Designing a nanobody against a Sulfurospirillum c-type cytochrome

The target is a c-type cytochrome from Sulfurospirillum, possibly a single domain of it: MFSKSFSLLALLGLLQTNLLSASNEVLYNSCRFCHGEKGEMTYLGKVEPIKRLDKTALVTLLQSYKKGEIDQIGLGKLMQAQIANFNDADIEQLSAYIASF

The starting nanobody, numbered sequentially like the target: QVQLVESGGGSVQAGGSLRLSCAASGSISNIFLMGWFRQAPGKEREGVAALLTREGITYYANSVKGRFTVSLDNAKNTVYLQMNSLKPEDTALYYCAARDLDSWYGGRPYFVLYWGQGTQVTVSA

Predicted structure:
Amino acid sequence: MFSKSFSLLALLGLLQTNLLSASNEVLYNSCRFCHGEKGEMTYLGKVEPIKRLDKTALVTLLQSYKKGEIDQIGLGKLMQAQIANFNDADIEQLSAYIASF
Amino acid sequence: QVQLVESGGGSVQAGGSLRLSCAASGSISNIFLMGWFRQAPGKEREGVAALLTREGITYYANSVKGRFTVSLDNAKNTVYLQMNSLKPEDTALYYCAARDLDSWYGGRPYFVLYWGQGTQVTVSA
């Protein structure tokens, strides 16, 4: 009796959450053209491969780009435009994915 | 939703010039970044130039800076790559790419990348 109703609600909740969550591939689709399928590419001869950065470094960098706080190599506005619509949860998930390369 | 068509490729002698075009059509009002990439046989893809369409800011690879110029004609929805002082090492398939703002599933931060099929540039010595 309670278990059947609970299982239905839990299943629907899990399905809705999973359908609303962006996949790693969807989030990384924004990045792969410049950074490569596994973060292996340079860009414009200026941007080093990102594949071996750890998660904490990636979160910090992406948040700093989003806030417009980094422009050391002159590409800060370009990266800011790329991640402007990413929220904190997206940045956390994307950073974990890239760090797994 | 967005189609990109490159044109203007061809064969030219070293020192020559070509102008590539990338015409965008479809639902193009939210495109904020356009750029050029190239890939030579046996080499990895490389970025050549990029343009933030609303700010007008341009970026160039070190290997082409001073020789190539990217520009946008908003009335024709076309980005150009003027290539001057061409060298044999510029031989590649050139293709454009465009980034659109979040256009899918409301509330989800999806950026969509579009790119064309490319146009061949061949520079002979």
């Amino acid at each position: 009796m309670f278990s059947k109703s609970f299982s239905l609600l839990a299943l629907l909740g899990l399905l809705q959450t999973n359908l609303l969550s962006a996949s790693n591939e969807v989030l990384y689709n924004s990045c792969r053209f410049c950074h490569g399928e596994k973060g292996e590419m340079t860009y414009l001869g200026k941007v080093e491969p990102i594949k071996r950065l750890d998660k904490t470094a990636l979160v910090t960098l992406l948040q700093s780009y989003k806030k417009g706080e980094i422009d050391q190599i002159g590409l800060g506005k370009l990266m800011q435009a790329q991640i402007a619509n990413f929220n904190d949860a997206d940045i956390e998930q994307l950073s974990a994915y890239i760090a797994s390369f | 939703q967005v189609q990109l068509v490159e044109s203007g490729g061809g064969s030219v002698q070293a020192g020559g010039s070509l102008r590539l075009s990338c015409a965008a059509s479809g639902s193009i009002s939210n495109i904020f970044l356009m750029g050029w990439f190239r890939q030579a046989p046996g080499k990895e893809r490389e970025g050549v130039a990029a343009l933030l369409t609303r700010e007008g800011i341009t970026y160039y690879a070190n290997s082409v800076k001073g020789r190539f110029t990217v520009s946008l004609d908003n009335a024709k929805n076309t980005v150009y790559l003027q290539m001057n002082s061409l060298k044999p090492e510029d031989t590649a398939l050139y293709y454009c790419a465009a980034r659109d703002l979040d256009s899918w599933y409301g509330g989800r931060p999806y950026f969509v990348l579009y790119w064309g099929q490319g146009t061949q540039v061949t520079v002979s010595a």

All structures and binding effects here are computed, and none has been measured.

The first candidate is I57R/Y59H, in the binder's CDR2 loop. Ile57 rests against target Lys77, and Tyr59 against target Leu75 and Leu78. Predicted binding is reduced, so the starting design remains the baseline, the best so far. The binder shifts, Arg57 finds no lasting partner, and His59 keeps only Leu75. Arginine beside a lysine may be repelled, and histidine offers the leucines less hydrophobic surface.

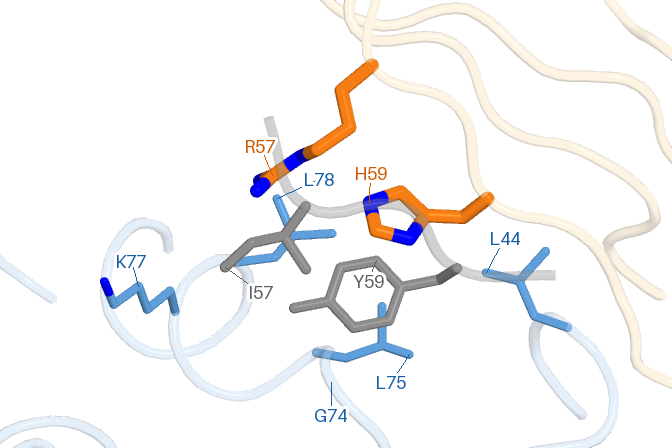
Y59H and I57R near target Leu75, Lys77 and Leu78, with old side chains in gray, new ones in orange and target residues in blue. Dashes in these pictures mark polar contacts in a single prediction; a bond that most other predictions lack is treated as absent in the text.

I57T/Y110R changes the same Lys77 contact along with CDR3's Tyr110, which lies against target Ala22 and Val26. The calculation strongly disfavors it and cannot place the binder reliably. Both substitutions make nonpolar contacts more polar, which may be the cost.

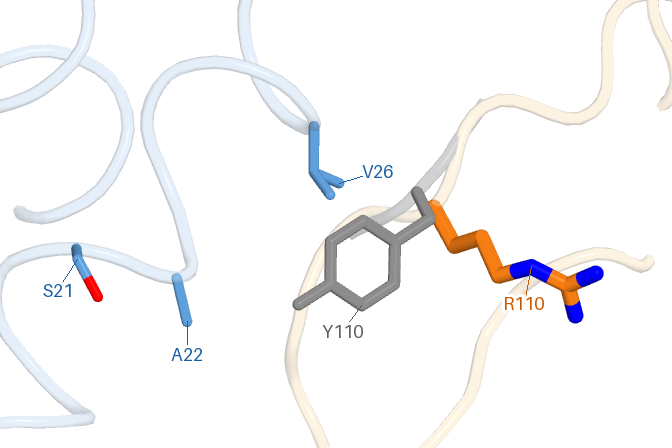
Y110R with target Ser21, Ala22 and Val26.

In A50V/R99Y, CDR2's Ala50 only grazes target Tyr43, while CDR3's Arg99 hydrogen-bonds to target Gln82 and the Ser30 backbone. Predicted affinity decreases sharply. No trustworthy binding geometry emerges, though either a branched valine or a rigid tyrosine could plausibly crowd the interface.

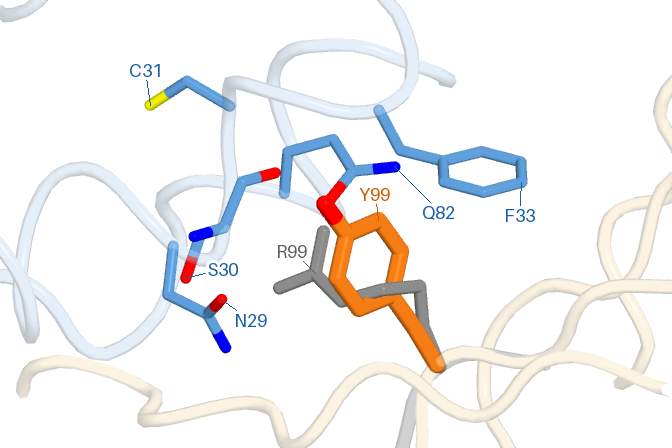
R99Y laid onto the earlier design's pose, near target Ser30, Phe33 and Gln82.

L52I/R108T alters CDR2's Leu52, which touches target Lys77 and Leu78, and CDR3's Arg108, which hydrogen-bonds to the target's Leu20 backbone. This pair is predicted to be highly deleterious. The binder's placement is again uncertain. Threonine lacks arginine's reach, and isoleucine branches closer to the backbone than leucine, so either could matter.

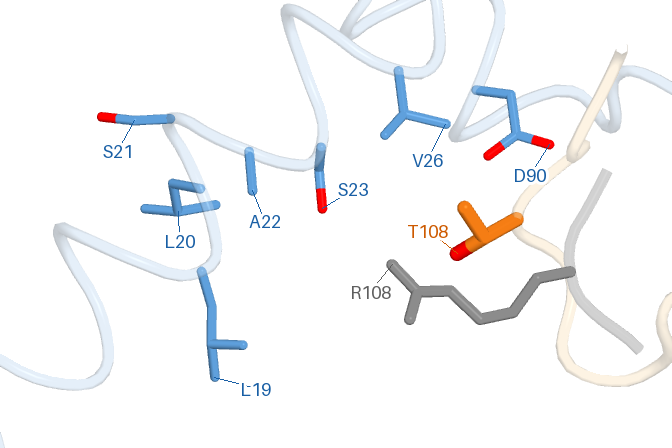
R108T with target Leu20, Ser23 and Asp90.

R99Q/F111Y replaces the arginine bonded to target Ser30 and Gln82, and a CDR3 phenylalanine nestled among target Ser30, Gln82, Asn85 and Phe86. Predicted binding is improved, and this becomes the baseline. Gln99 still bonds to Gln82 and now meets target Phe33. Tyr111 keeps most of the ring's packing and adds hydrogen bonds to the target backbone at Ala81, Gln82, Ala84 and Asn85. Backbone groups left exposed where a helix ends are good partners for a hydroxyl, although the gain could come from either substitution.

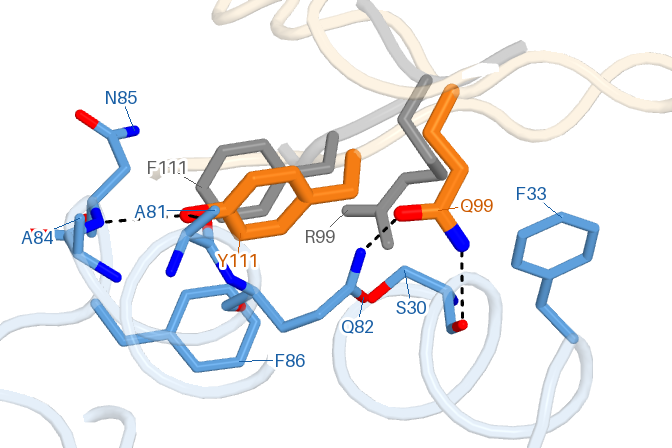
F111Y and R99Q with target Phe33, Gln82, Asn85 and Phe86.

A50W/P109K enlarges two lightly engaged binder residues, Ala50 near target Tyr43 and CDR3's Pro109 near target Asn85. It is predicted to bind much more weakly. Trp50 reaches target Cys34 and bonds to Tyr43, and the Lys109 backbone bonds to Asn85, but the binder's framework Phe37 loses Tyr43. The new contacts may not repay that displacement or the loss of proline's rigidity.

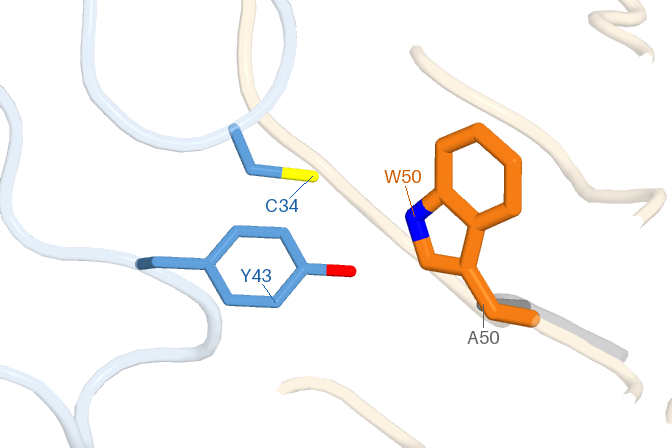
A50W with target Cys34 and Tyr43.

L52G/Y59D changes two binder residues that share target Leu78. Leu52 also touches target Lys77, while Tyr59 covers Leu75 and now bonds to the Leu78 backbone. Predicted affinity falls steeply. The binder shifts, and Asp59 forms a salt bridge with target Lys46 and a hydrogen bond with Tyr43. However, both positions let go of Leu78, as does binder Leu33, suggesting that these polar bonds are a poor trade for burying that leucine.

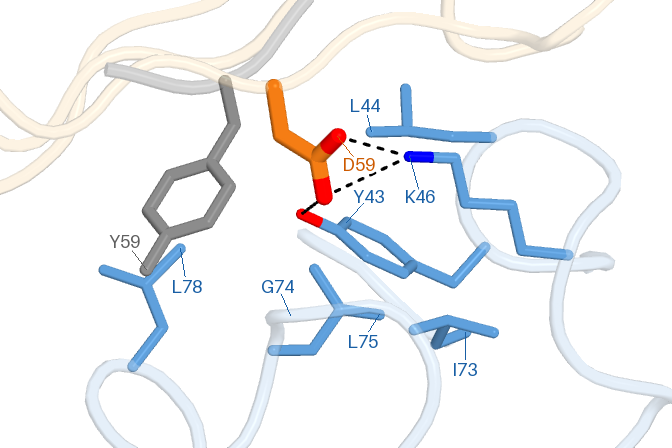
Y59D with target Tyr43, Lys46, Leu75 and Leu78.

Y59N/L101S swaps the tyrosine over target Leu75 and Leu78, and CDR3's Leu101, which leans on target Asn85. Predicted binding is greatly reduced. Asn59 bonds instead to the backbone of target Cys34 and Leu44, and Ser101 makes no persistent contact. Short polar side chains probably leave too much surface uncovered.

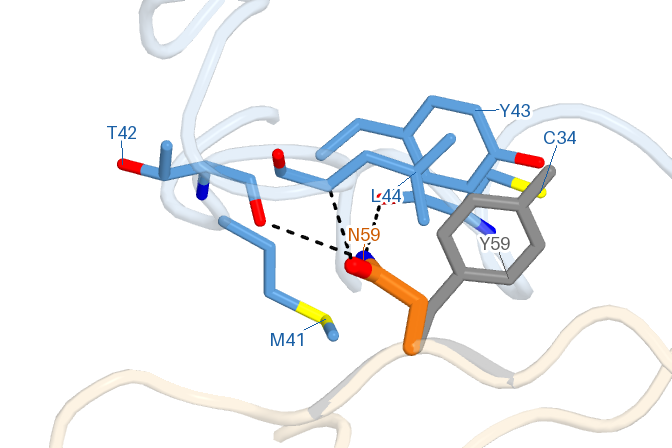
Y59N near target Cys34, Tyr43 and Leu44, with the old binder laid onto the new pose.

I57Q/Y59P revisits the CDR2 pair that covers target Leu75, Lys77 and Leu78. The calculation disfavors it by a wide margin. Gln57 merely brushes target Gly74 and Lys77, and Pro59 touches only target Leu44. Besides abandoning Leu75 and Leu78, proline may distort the binder's strand.

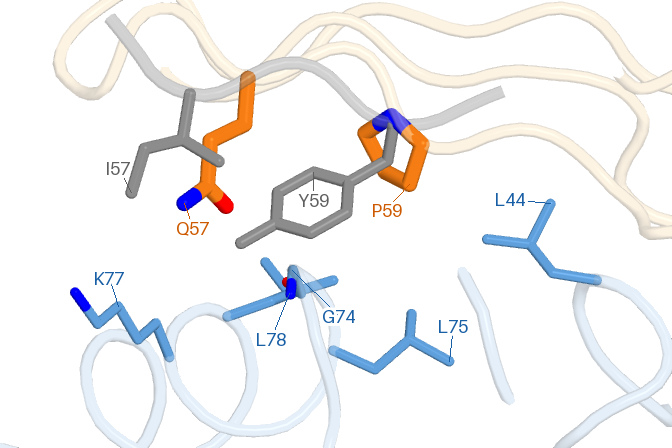
Y59P and I57Q with target Leu44, Leu75, Lys77 and Leu78.

A50G/Y111E trims the alanine near target Tyr43 and replaces the tyrosine anchored around target Gln82, Asn85 and Phe86. The predicted effect is severely deleterious, with no dependable model of the complex. Glutamate has no ring and cannot donate a hydrogen bond to backbone carbonyls, and glycine may also loosen CDR2.

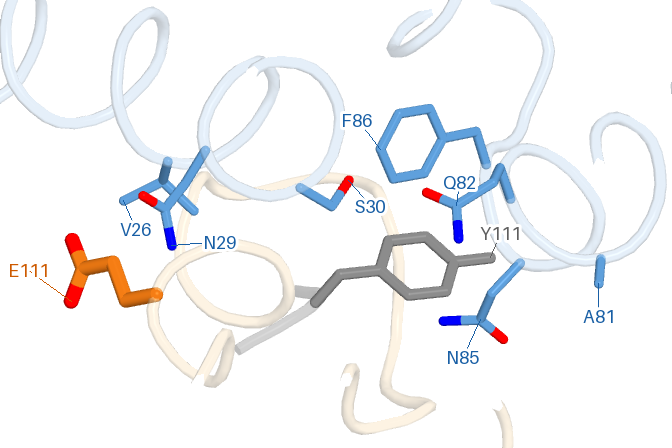
Y111E laid onto the earlier design's pose, near target Gln82, Asn85 and Phe86.

I31R/D100N changes a CDR1 residue and a CDR3 residue, neither in regular contact with the target. Predicted affinity increases, and both substitutions join the baseline. Arg31 hydrogen-bonds to the backbone of target Ala81, while Asn100 still has no target partner. Binder Leu52 and Leu101 also settle against Ala81, and the Leu101 backbone bonds to target Asn85. The benefit may lie in this local adjustment as much as in arginine's bond.

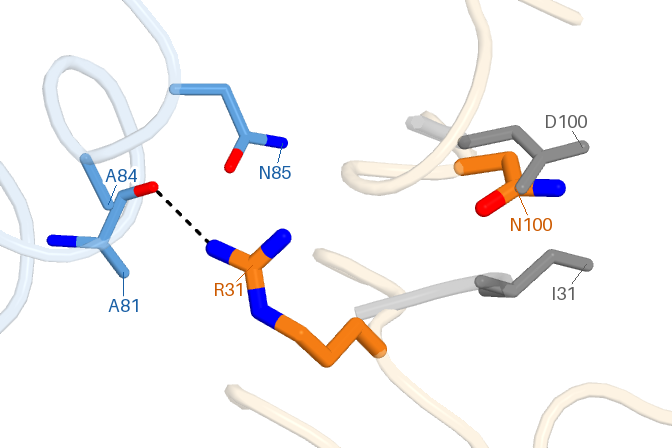
I31R and D100N with target Ala81, Ala84 and Asn85.

L33A/L52I targets two binder leucines: CDR1's Leu33, between target Phe33 and Leu78, and Leu52, now against Leu78 and Ala81. The candidate is predicted to bind far more weakly. Ala33 loses both partners and just skims target Gln82, while Ile52 retains only Leu78. A gap in the hydrophobic center is a likely cause, though L52I has now appeared in two unfavorable pairs.

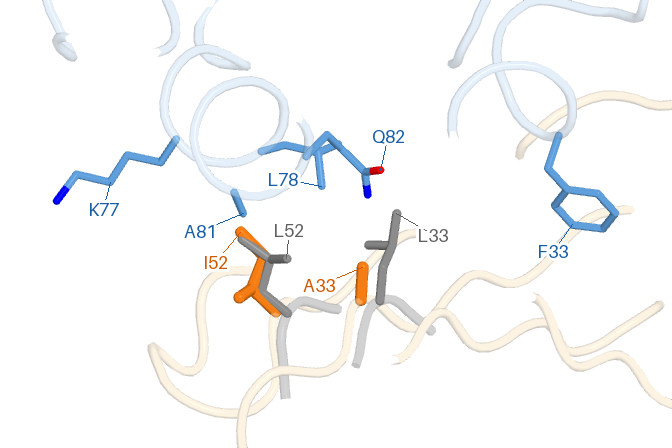
L52I and L33A with target Phe33, Leu78 and Ala81.

Y110M/Y111M replaces neighboring CDR3 rings. Tyr110 lies along target Val26 and Asn29, and Tyr111 contacts target Asn29, Ser30, Gln82 and Phe86. Predicted binding is reduced. The methionines keep Val26, Ser30 and Phe86, but the hydrogen bonds from position 111 disappear. Flexible hydrophobic chains seem to replace only part of what the tyrosines provide.

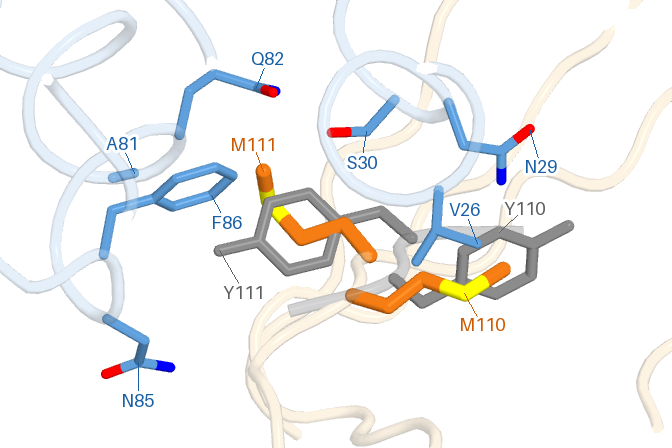
Y111M and Y110M with target Val26, Ser30, Gln82 and Phe86.

L33D/L101I changes the leucine between target Phe33 and Leu78, and the one beside target Ala81 and Asn85. It is heavily disfavored by the calculation, which yields no convincing placement. Burying a charge between two hydrophobic residues is the likelier problem, but isoleucine may contribute.

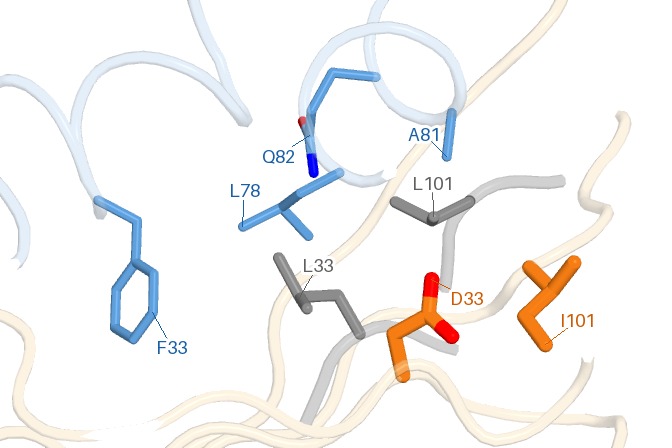
L33D and L101I with target Phe33, Leu78 and Ala81.

Y59L/D102N replaces the tyrosine on target Leu75 and Leu78, and a CDR3 aspartate at the fringe of target Asn85. Predicted binding is essentially unchanged, and the baseline stays. Leu59 holds both leucines and adds target Leu44 and Gly74, while Asn102 remains peripheral. Covering these leucines apparently matters more than having an aromatic ring.

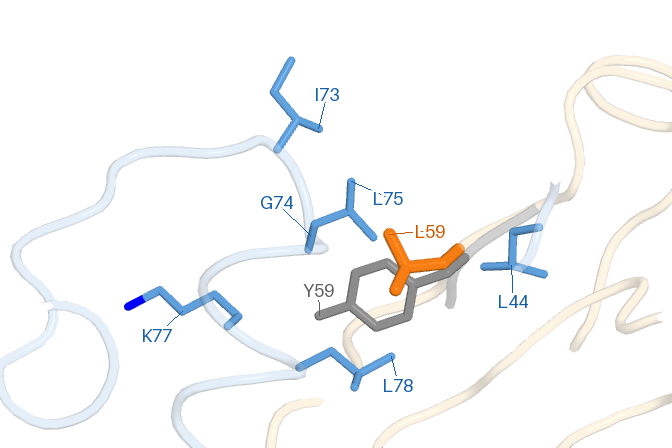
Y59L with target Leu44, Gly74, Leu75 and Leu78.

I57H/P109M alters the isoleucine against target Lys77 and the proline that now sits on target Asn85 and Phe86. Predicted affinity decreases. His57 keeps Lys77, but Met109 loses Phe86, and binder Tyr105, Arg108 and Tyr110 each shed a contact. Proline may help hold CDR3 in shape, although histidine's share is unknown.

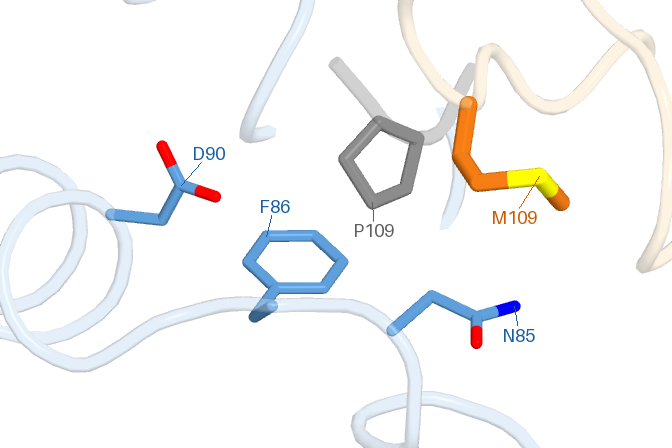
P109M with target Asn85, Phe86 and Asp90.

L33Y/Y59R changes the leucine touching target Phe33 and Leu78, and the tyrosine touching target Leu75 and Leu78. The pair is predicted to be neutral and is not kept. Tyr33 retains Phe33 and hydrogen-bonds to target Tyr43. Arg59 lies across both leucines and bonds to the target's Gly74 backbone, so its long carbon chain probably supplies the cover that aspartate and asparagine could not.

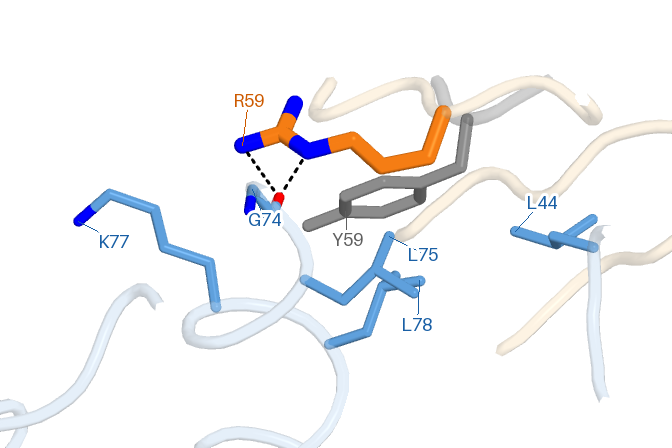
Y59R with target Gly74, Leu75 and Leu78.

R31Q/A97V replaces the arginine bonded to target Ala81 and a CDR3 alanine against target Phe33. Predicted affinity is about the same, leaving the baseline in place. Gln31 loses the bond, Val97 keeps Phe33, and the binder's framework Arg45 gains contacts with Phe33. Either the Arg31 bond is dispensable or those gains offset it.

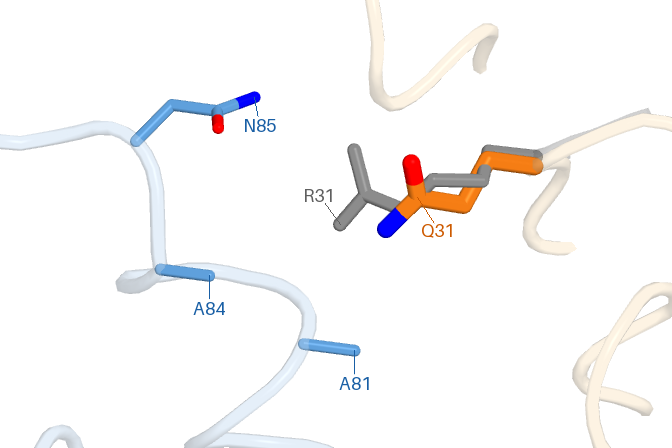
R31Q with target Ala81, Ala84 and Asn85.

The best design overall carries I31R/R99Q/D100N/F111Y. It is predicted to bind much more tightly than the starting nanobody, with moderate confidence in the modelled interface.

Its sequence is: QVQLVESGGGSVQAGGSLRLSCAASGSISNRFLMGWFRQAPGKEREGVAALLTREGITYYANSVKGRFTVSLDNAKNTVYLQMNSLKPEDTALYYCAAQNLDSWYGGRPYYVLYWGQGTQVTVSA

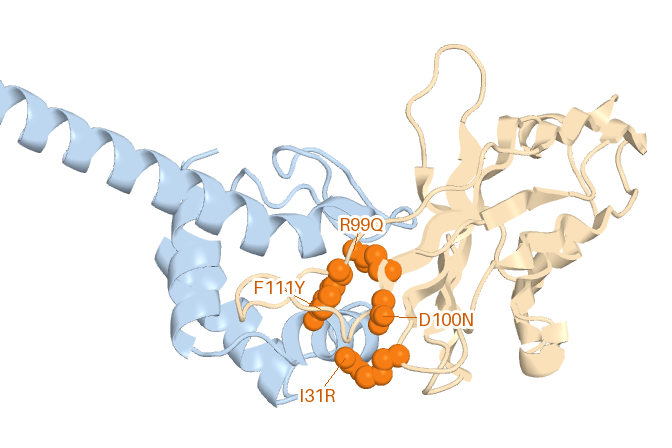
The whole final complex, with the target in pale blue, the binder in pale orange and side chains that differ from the start as orange spheres.

Since substitutions came in pairs, the preferences at single positions are inferences. The predictions favor hydrophobic cover over target Phe33, Leu75 and Leu78. Binder position 33 suits a large residue such as leucine or tyrosine, with Phe37, Ala97 and Leu113 also surrounding target Phe33. Position 59 needs a side chain that reaches both target leucines, as tyrosine, leucine and arginine do. Leu52 and Ile57 are best retained, and so is Ala50, since both larger and smaller replacements appeared only in disfavored candidates.

Around target Ser30, Gln82, Asn85 and Phe86, the predictions favor packing combined with hydrogen bonds, supplied by the binder's Gln99, Leu101, Pro109 and Tyr111. Binder Tyr110 covers target Val26, and Arg108 forms a salt bridge with target Asp90. At the edge, Arg31 and Asn100 are favored together, though arginine may be replaceable. The calculations argue against small or acidic residues in the hydrophobic center, removing the CDR3 tyrosines or proline, and gaining polar bonds at the price of uncovering target Leu78.